User: Which surface does this nanobody cover on its target, a PqqD family protein from Actinomycetes?

Target: MATRPDHDLTAQVRPDGYLELYSPRTGRRHRCGPRGTTMWLALQRSDWQPELAADEIAAHLGVDPHSIRCDIHAWLVHFREAGE

Starting nanobody: EVQLVESGGGVVQPGGSLRLSCAASGFPFGFNVLHWVRQAPGKGPEWVSSIVGILGYPLYADSVKGRFTISRDNSKNTLYLQMNSLRPEDTALYYCARTGYDDNLYVDEEPDFDYSSQGTLVTVSS

Modelled complex:
């Protein structure tokens, strides 16, 4: 059930600035737009701690972190599903 | 209306430095991806550098790594390219561009540039 992202997916930010995820298990590729790519970058910077990632993004935007936390959690669901 | 306006080009000797600016209007930087692209006389466009999202994640072409630095100033909605240790092969028209905006978390399509500036000439010569 639980799949570590580094083992199930390869991740690379391409020159266009969009994240690409590749699953060797399914052979599928997934692209994240700028919001999703930013979520991944913040997760990388926080050692995959969603609340810290959301707080960092919200601080940079000057917004209430609630909506960013919702986005982070939604993104994590899709990220895990991409590895399954 | 989305608009990108660059400045800072000029003539410089090899080994010199220049700083390019690109002022954006009609959109917040926010999550957007912004780029510097150059086109040397008689050649096609060459990607130089990108900066991703509000966190400012930089990407560089191998030919400029270690010499060029991309940055952004969100309060001025302005993108910068610091160019150091310039070489004659860096001579080109430099312009800034934005990758097509998509507010979705996941996308299935390859993005293209949707807006670009007119360009500012950088000439590196003895």
């Amino acid at each position: 059930m639980a799949t570590r992202p580094d083992h199930d997916l390869t991740a690379q930010v391409r020159p266009d600035g969009y994240l690409e995820l590749y699953s060797p298990r399914t052979g599928r590729r997934h692209r994240c737009g700028p919001r999703g790519t930013t979520m991944w970058l913040a997760l990388q910077r926080s050692d995959w701690q969603p609340e810290l990632a959301a707080d960092e993004i919200a601080a940079h935007l000057g917004v209430d972190p609630h909506s960013i936390r919702c986005d982070i959690h939604a993104w994590l669901v899709h990220f895990r599903e991409a590895g399954e | 209306e989305v608009q990108l306006v660059e400045s800072g080009g000029g003539v410089v000797q090899p080994g010199g430095s220049l700083r390019l600016s690109c002022a954006a209007s009609g959109f917040p930087f926010g999550f957007n991806v912004l780029h510097w692209v150059r086109q040397a006389p008689g050649k096609g466009p060459e990607w130089v550098s990108s900066i991703v999202g509000i966190l400012g994640y930089p990407l560089y072409a191998d030919s400029v790594k270690g010499r060029f630095t991309i940055s952004r100033d969100n309060s001025k909605n302005t993108l910068y390219l610091q160019m150091n240790s310039l070489r004659p092969e860096d001579t080109a028209l430099y312009y800034c561009a934005r990758t097509g905006y998509d507010d979705n978390l996941y996308v299935d399509e390859e993005p293209d540039f949707d807006y670009s500036s007119q360009g500012t000439l950088v000439t590196v010569s003895s």

Advisor: It covers the target's strands and turn at V13–Y18, the stretch from R31 into the helix bearing T38 and L41, and helical patches around L61 and W75. Every structure and binding outcome here is predicted; none is measured. Numbering runs sequentially along each chain, without an antibody scheme, and each step is compared with the baseline, the best design so far.

User: What do F31I, V33E and V107Q do?

Advisor: Predicted binding is much weaker. Binder F31 and V33 originally meet target P34, and V107 lies against target Y18 and R31. The variant cannot be placed reliably, so a cost from adding polar groups there is only an inference.

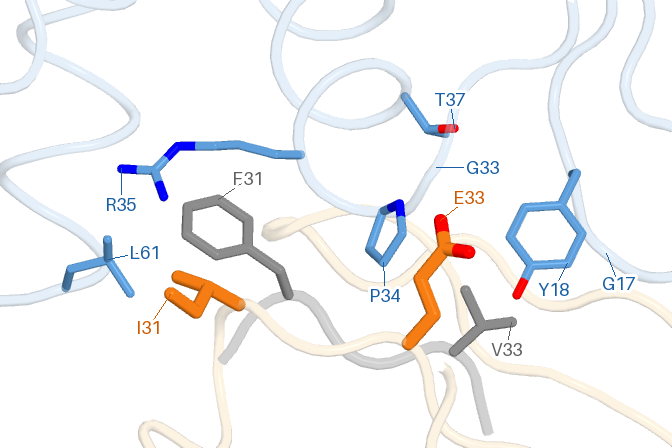
F31I and V33E near target G17, P34 and L61, with old side chains gray, new ones orange and target residues blue. Here and below, any dashes link polar atoms that lie close in one sampled model; the discussion ignores those that don't recur across predictions.

User: And G30N, F31M, Y57A and Y106G?

Advisor: They come out far behind in the prediction, with no dependable binding arrangement. Lost aromatic packing may be responsible: binder F31 covers target T38 and L61, Y57 meets target V13 and L41, and Y106 meets target C32 and H78.

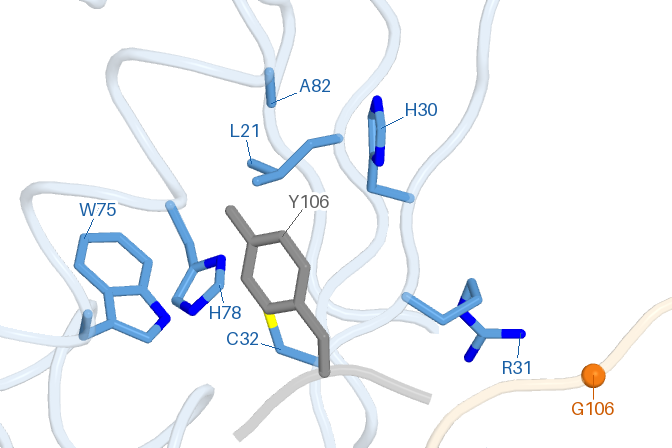
Y106G, laid onto the earlier design's pose, near target C32, W75 and H78.

User: What about I54V, Y106F, V107T and D112Y?

Advisor: This step is predicted to improve binding and becomes the baseline. Without its hydroxyl, binder F106 gives up hydrogen bonds to the target backbone at H78 and F79 but adds packing against target L21, H30 and W75, suggesting a site suited to a nonpolar ring. Binder V54 still touches target H60 and L61, T107 keeps the backbone bond to target R31, and Y112 makes no lasting contact. The credit cannot be divided.

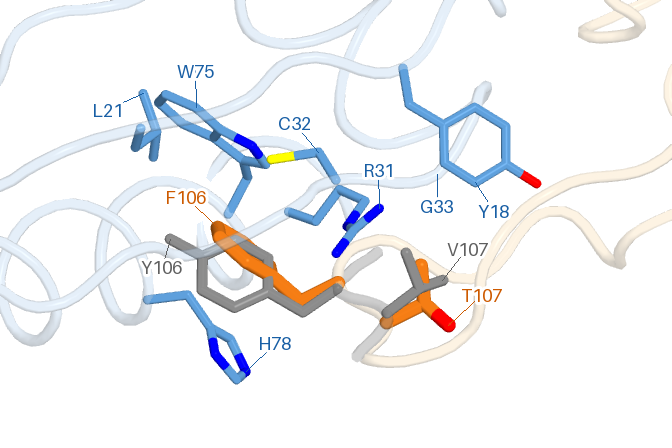
Y106F and V107T near target Y18, L21, R31 and W75.

User: How do V33M, Y57F and T107Q fare?

Advisor: They are disfavored by the calculation. Binder M33 trades target G17 for T37, F57 loses target V13, and Q107 loses target Y18. Binder H35 and S50 also let go of target D16 and P15, so the hold on that turn seems looser.

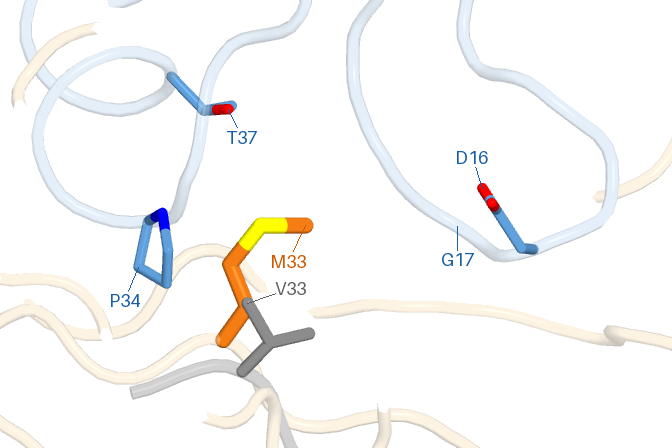
V33M near target G17, P34 and T37.

User: What happens with G30K, S50E and P111D?

Advisor: They are expected to hurt badly, and no trustworthy placement emerges. In the baseline, binder S50 hydrogen-bonds to the backbone of target P15, and P111 rests on target D16 and Y18. New carboxylates so near D16 may be repelled.

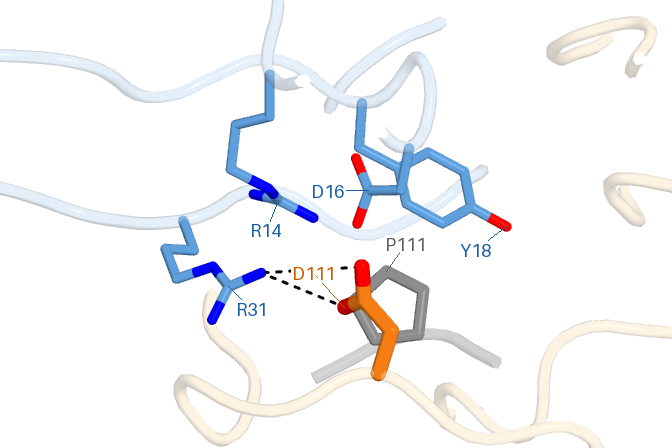
P111D near target R14, D16, Y18 and R31.

User: And L55Y, L59P and E110R?

Advisor: Predicted binding is far weaker. Binder Y55 gains a hydrogen bond to target E56 but leaves H60, while P59 loses target V13 and P15. Reversing the charge of binder E110 removes salt bridges to target R14 and R31, plausibly part of the cost.

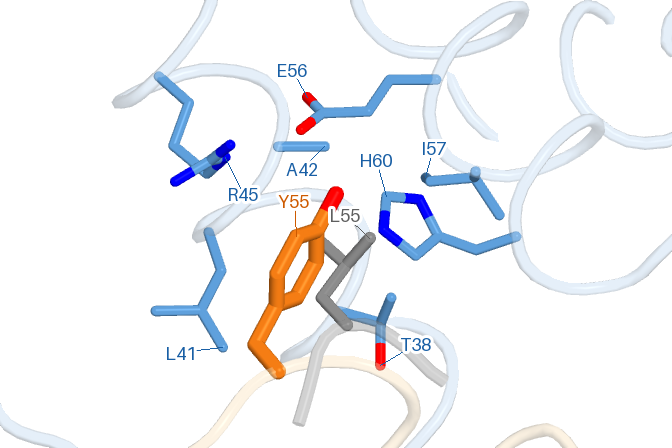
L55Y near target L41, R45, E56 and H60.

User: What follows from D102V, T107H and P111H?

Advisor: They come out behind in the prediction. Binder H111 hydrogen-bonds to target Y18 but leaves D16, and V102 loses only glancing contacts. Binder H107 no longer pairs with the backbone of target R31, which may unsettle the long binding loop.

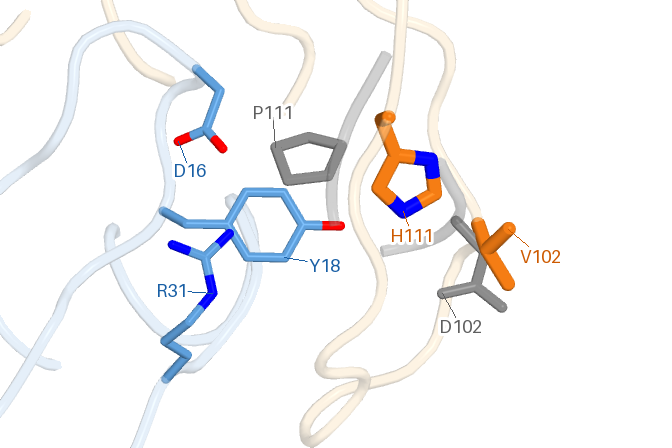
P111H and D102V near target D16, Y18 and R31.

User: How about V52M with L59N?

Advisor: The pair is predicted to impair binding. The longer binder M52 shifts from target G17 to T37, and polar N59 only grazes the target where leucine lay against V13 and P15. Either loss could matter.

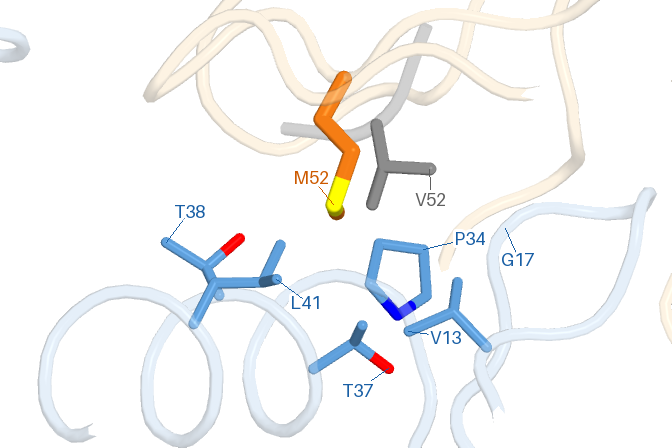
V52M near target G17, T37 and L41.

User: And F31Y, V52I and F106G?

Advisor: The calculation disfavors them. Binder Y31 keeps most of phenylalanine's contacts, and I52 exchanges target L41 for V13 and T37. The likeliest cost is binder G106, which has no side chain to fill the space among target L21, C32, W75 and H78.

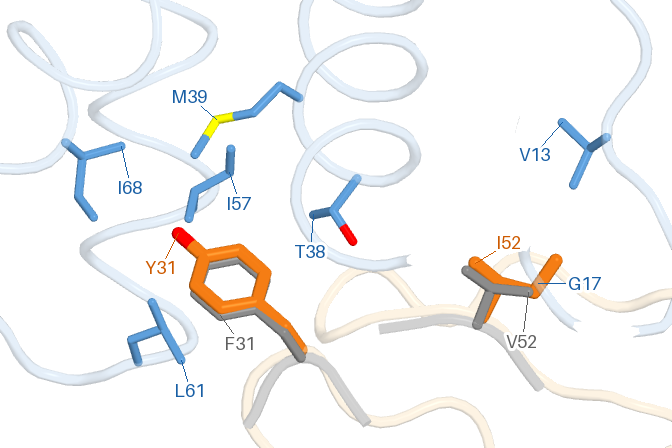
F31Y and V52I near target V13, G17, M39 and L61.

User: What do V52L, Y101F and L105F give?

Advisor: Weaker predicted binding. Binder L52 loses target L41, while F101 picks up target R35. Binder F105 reaches target A74, W75 and H78 but gives up leucine's backbone bond to target G33. Neighboring F106 loses target W75, so the rings may compete.

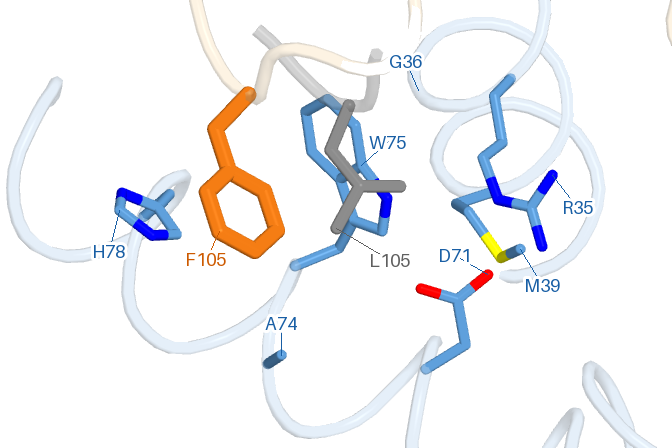
L105F near target G36, A74, W75 and H78.

User: What about F31L, G53L, D103K and L105Y?

Advisor: This step is expected to hurt. The smaller binder L31 retains only target T38 and L61, L53 finds no stable partner, and Y105 moves toward target W75, losing the bond to G33. Binder K103 leaves target R35, perhaps because both are positive.

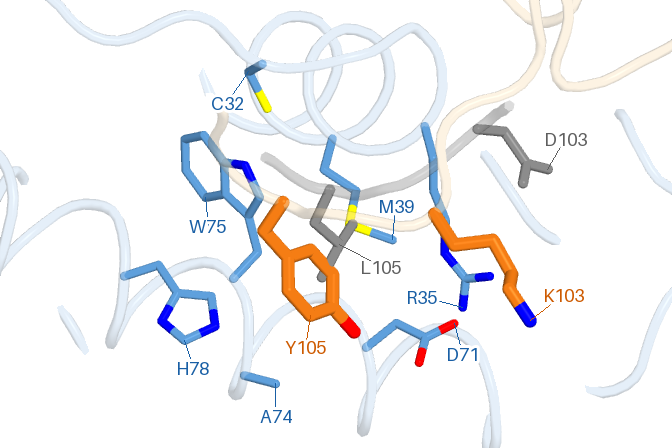
L105Y and D103K near target R35, A74 and W75.

User: And S50Q with Y101R?

Advisor: They fall far behind in the prediction. Binder Q50 bonds to the target backbone at G17 instead of P15, while V52 and L59 lose their packing on that turn. Glutamine may be too long here, although R101, which like the tyrosine has no persistent contact, could contribute indirectly.

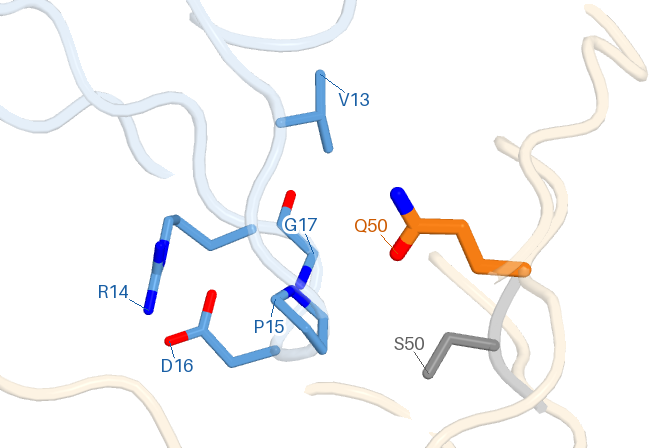
S50Q near target P15, D16 and G17.

User: How do V52A, V54D, L55T and Y57R do?

Advisor: They are strongly disfavored by the calculation, which finds no convincing complex. The original side chains cover target V13, L41, A42, H60 and L61, a largely nonpolar surface that smaller or charged groups probably suit poorly.

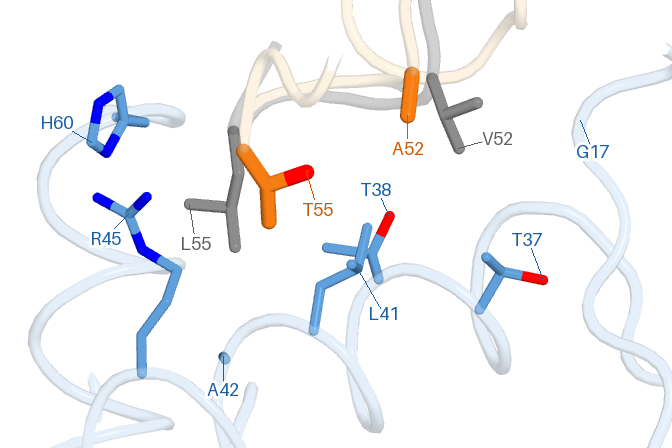
L55T and V52A, laid onto the earlier design's pose, near target G17, L41 and H60.

User: What about F31Y, Y101G and N104G?

Advisor: Predicted binding is stronger, and all three enter the baseline. Binder Y31 touches the same residues as phenylalanine. Where asparagine only brushed the target, G104 pairs its backbone with target G33, while the backbones of binder D102 and D103 bond to target Y18 and the R35 backbone. Glycine's flexibility may let the loop settle closer, though no substitution is isolated.

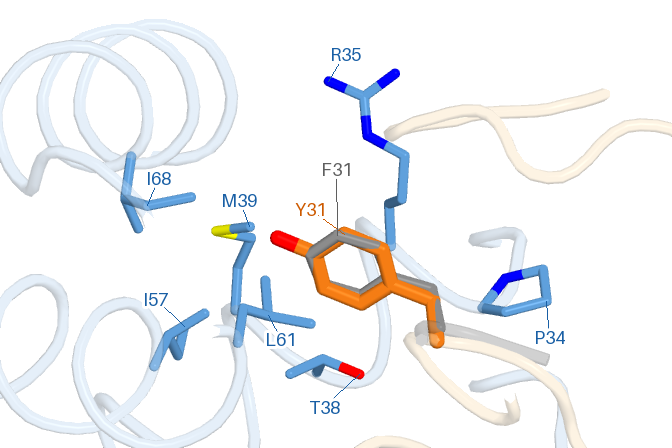
F31Y near target P34, T38, M39 and L61.

User: And P58T with T107V?

Advisor: The pair comes out ahead in the prediction and is carried forward. Binder position 58 has no sustained contact before or after. Restored V107 keeps target Y18 and the backbone bond to R31, adding packing against target R31, C32 and G33; a methyl may fit there better than threonine's hydroxyl. Binder G104 also gains a backbone bond to target G36.

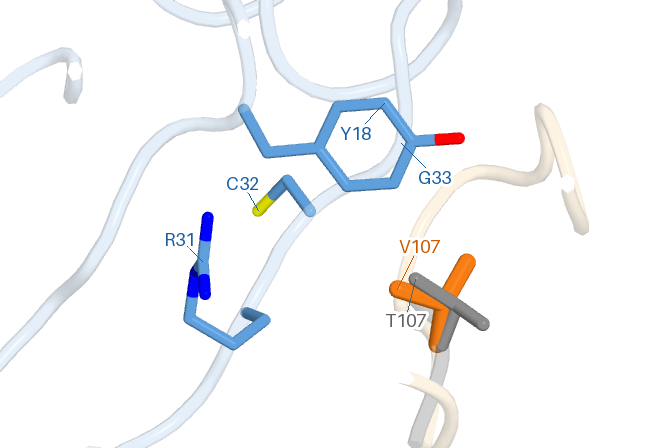
T107V near target Y18, R31, C32 and G33.

User: What do D103A, G104Y and L105G do?

Advisor: They are predicted to impair binding severely. Binder Y104 hydrogen-bonds to target R35 and D71, but the loop's backbone pairing with target G33, R35 and G36 disappears. Binder A103 and G105 merely skim the surface, and leucine's packing on target A74 and W75 is gone. The new bonds apparently cannot compensate.

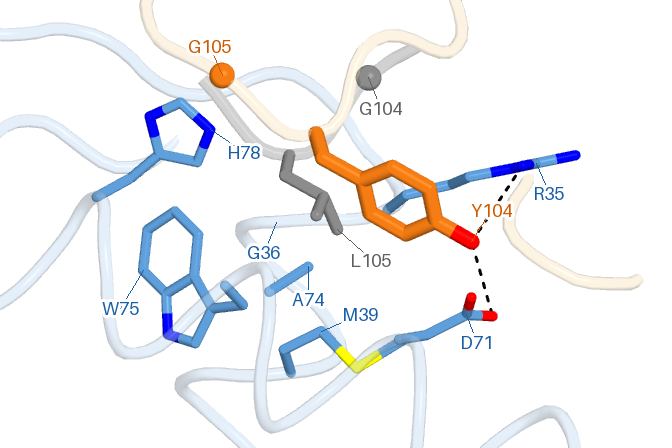
L105G and G104Y near target R35, D71 and W75.

User: How about V33P with V52L?

Advisor: Predicted binding is much weaker. Binder P33 keeps target G17 and P34, L52 adds target L41, and G104 loses its bond to target G36. These modest shifts do not explain so large a drop.

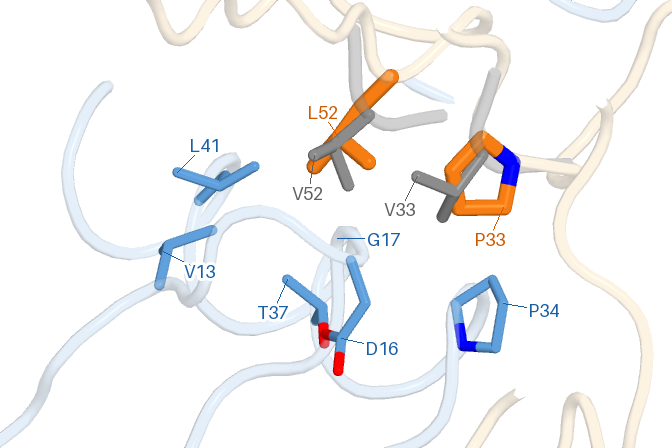
V52L and V33P near target G17, P34 and L41.

User: Which design is best overall?

Advisor: It carries F31Y, I54V, P58T, Y101G, N104G, Y106F and D112Y, and is far ahead of the start in predicted binding, with a confidently modelled interface.

Its sequence: EVQLVESGGGVVQPGGSLRLSCAASGFPFGYNVLHWVRQAPGKGPEWVSSIVGVLGYTLYADSVKGRFTISRDNSKNTLYLQMNSLRPEDTALYYCARTGGDDGLFVDEEPYFDYSSQGTLVTVSS

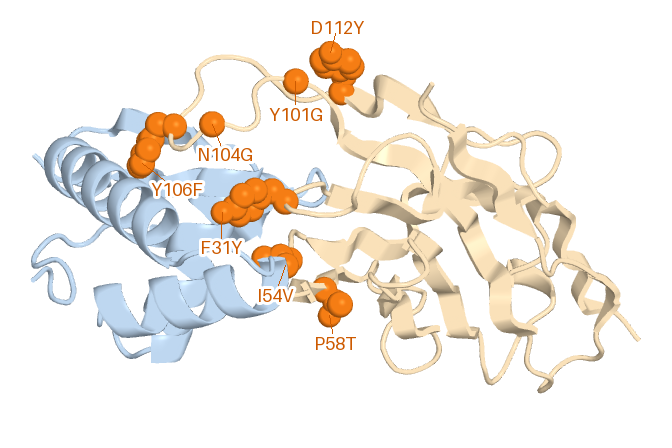
The whole final complex, target pale blue and binder pale orange, with side chains that differ from the start as orange spheres.

User: So what does this target want from a binder?

Advisor: The predictions favor a loop whose backbone pairs with target R31, G33, R35 and G36, with glycine at binder 104 followed by nonpolar L105, F106 and V107. They also favor an aromatic ring at binder 31 between target T38 and L61, valines at 33 and 52 beside target G17, and hydrophobic V54, L55 and Y57 over target L61, H60 and L41. Small, polar S50 bonds to target P15, and acidic E110 pairs with target R31.

They disfavor designs that strip the side chain from binder 105 or 106, put rings at 104 or 105, enlarge 50 or 52, add acids near target D16, or face the target's arginines with positive charge. Because the substitutions come in groups, each single-position preference remains an inference.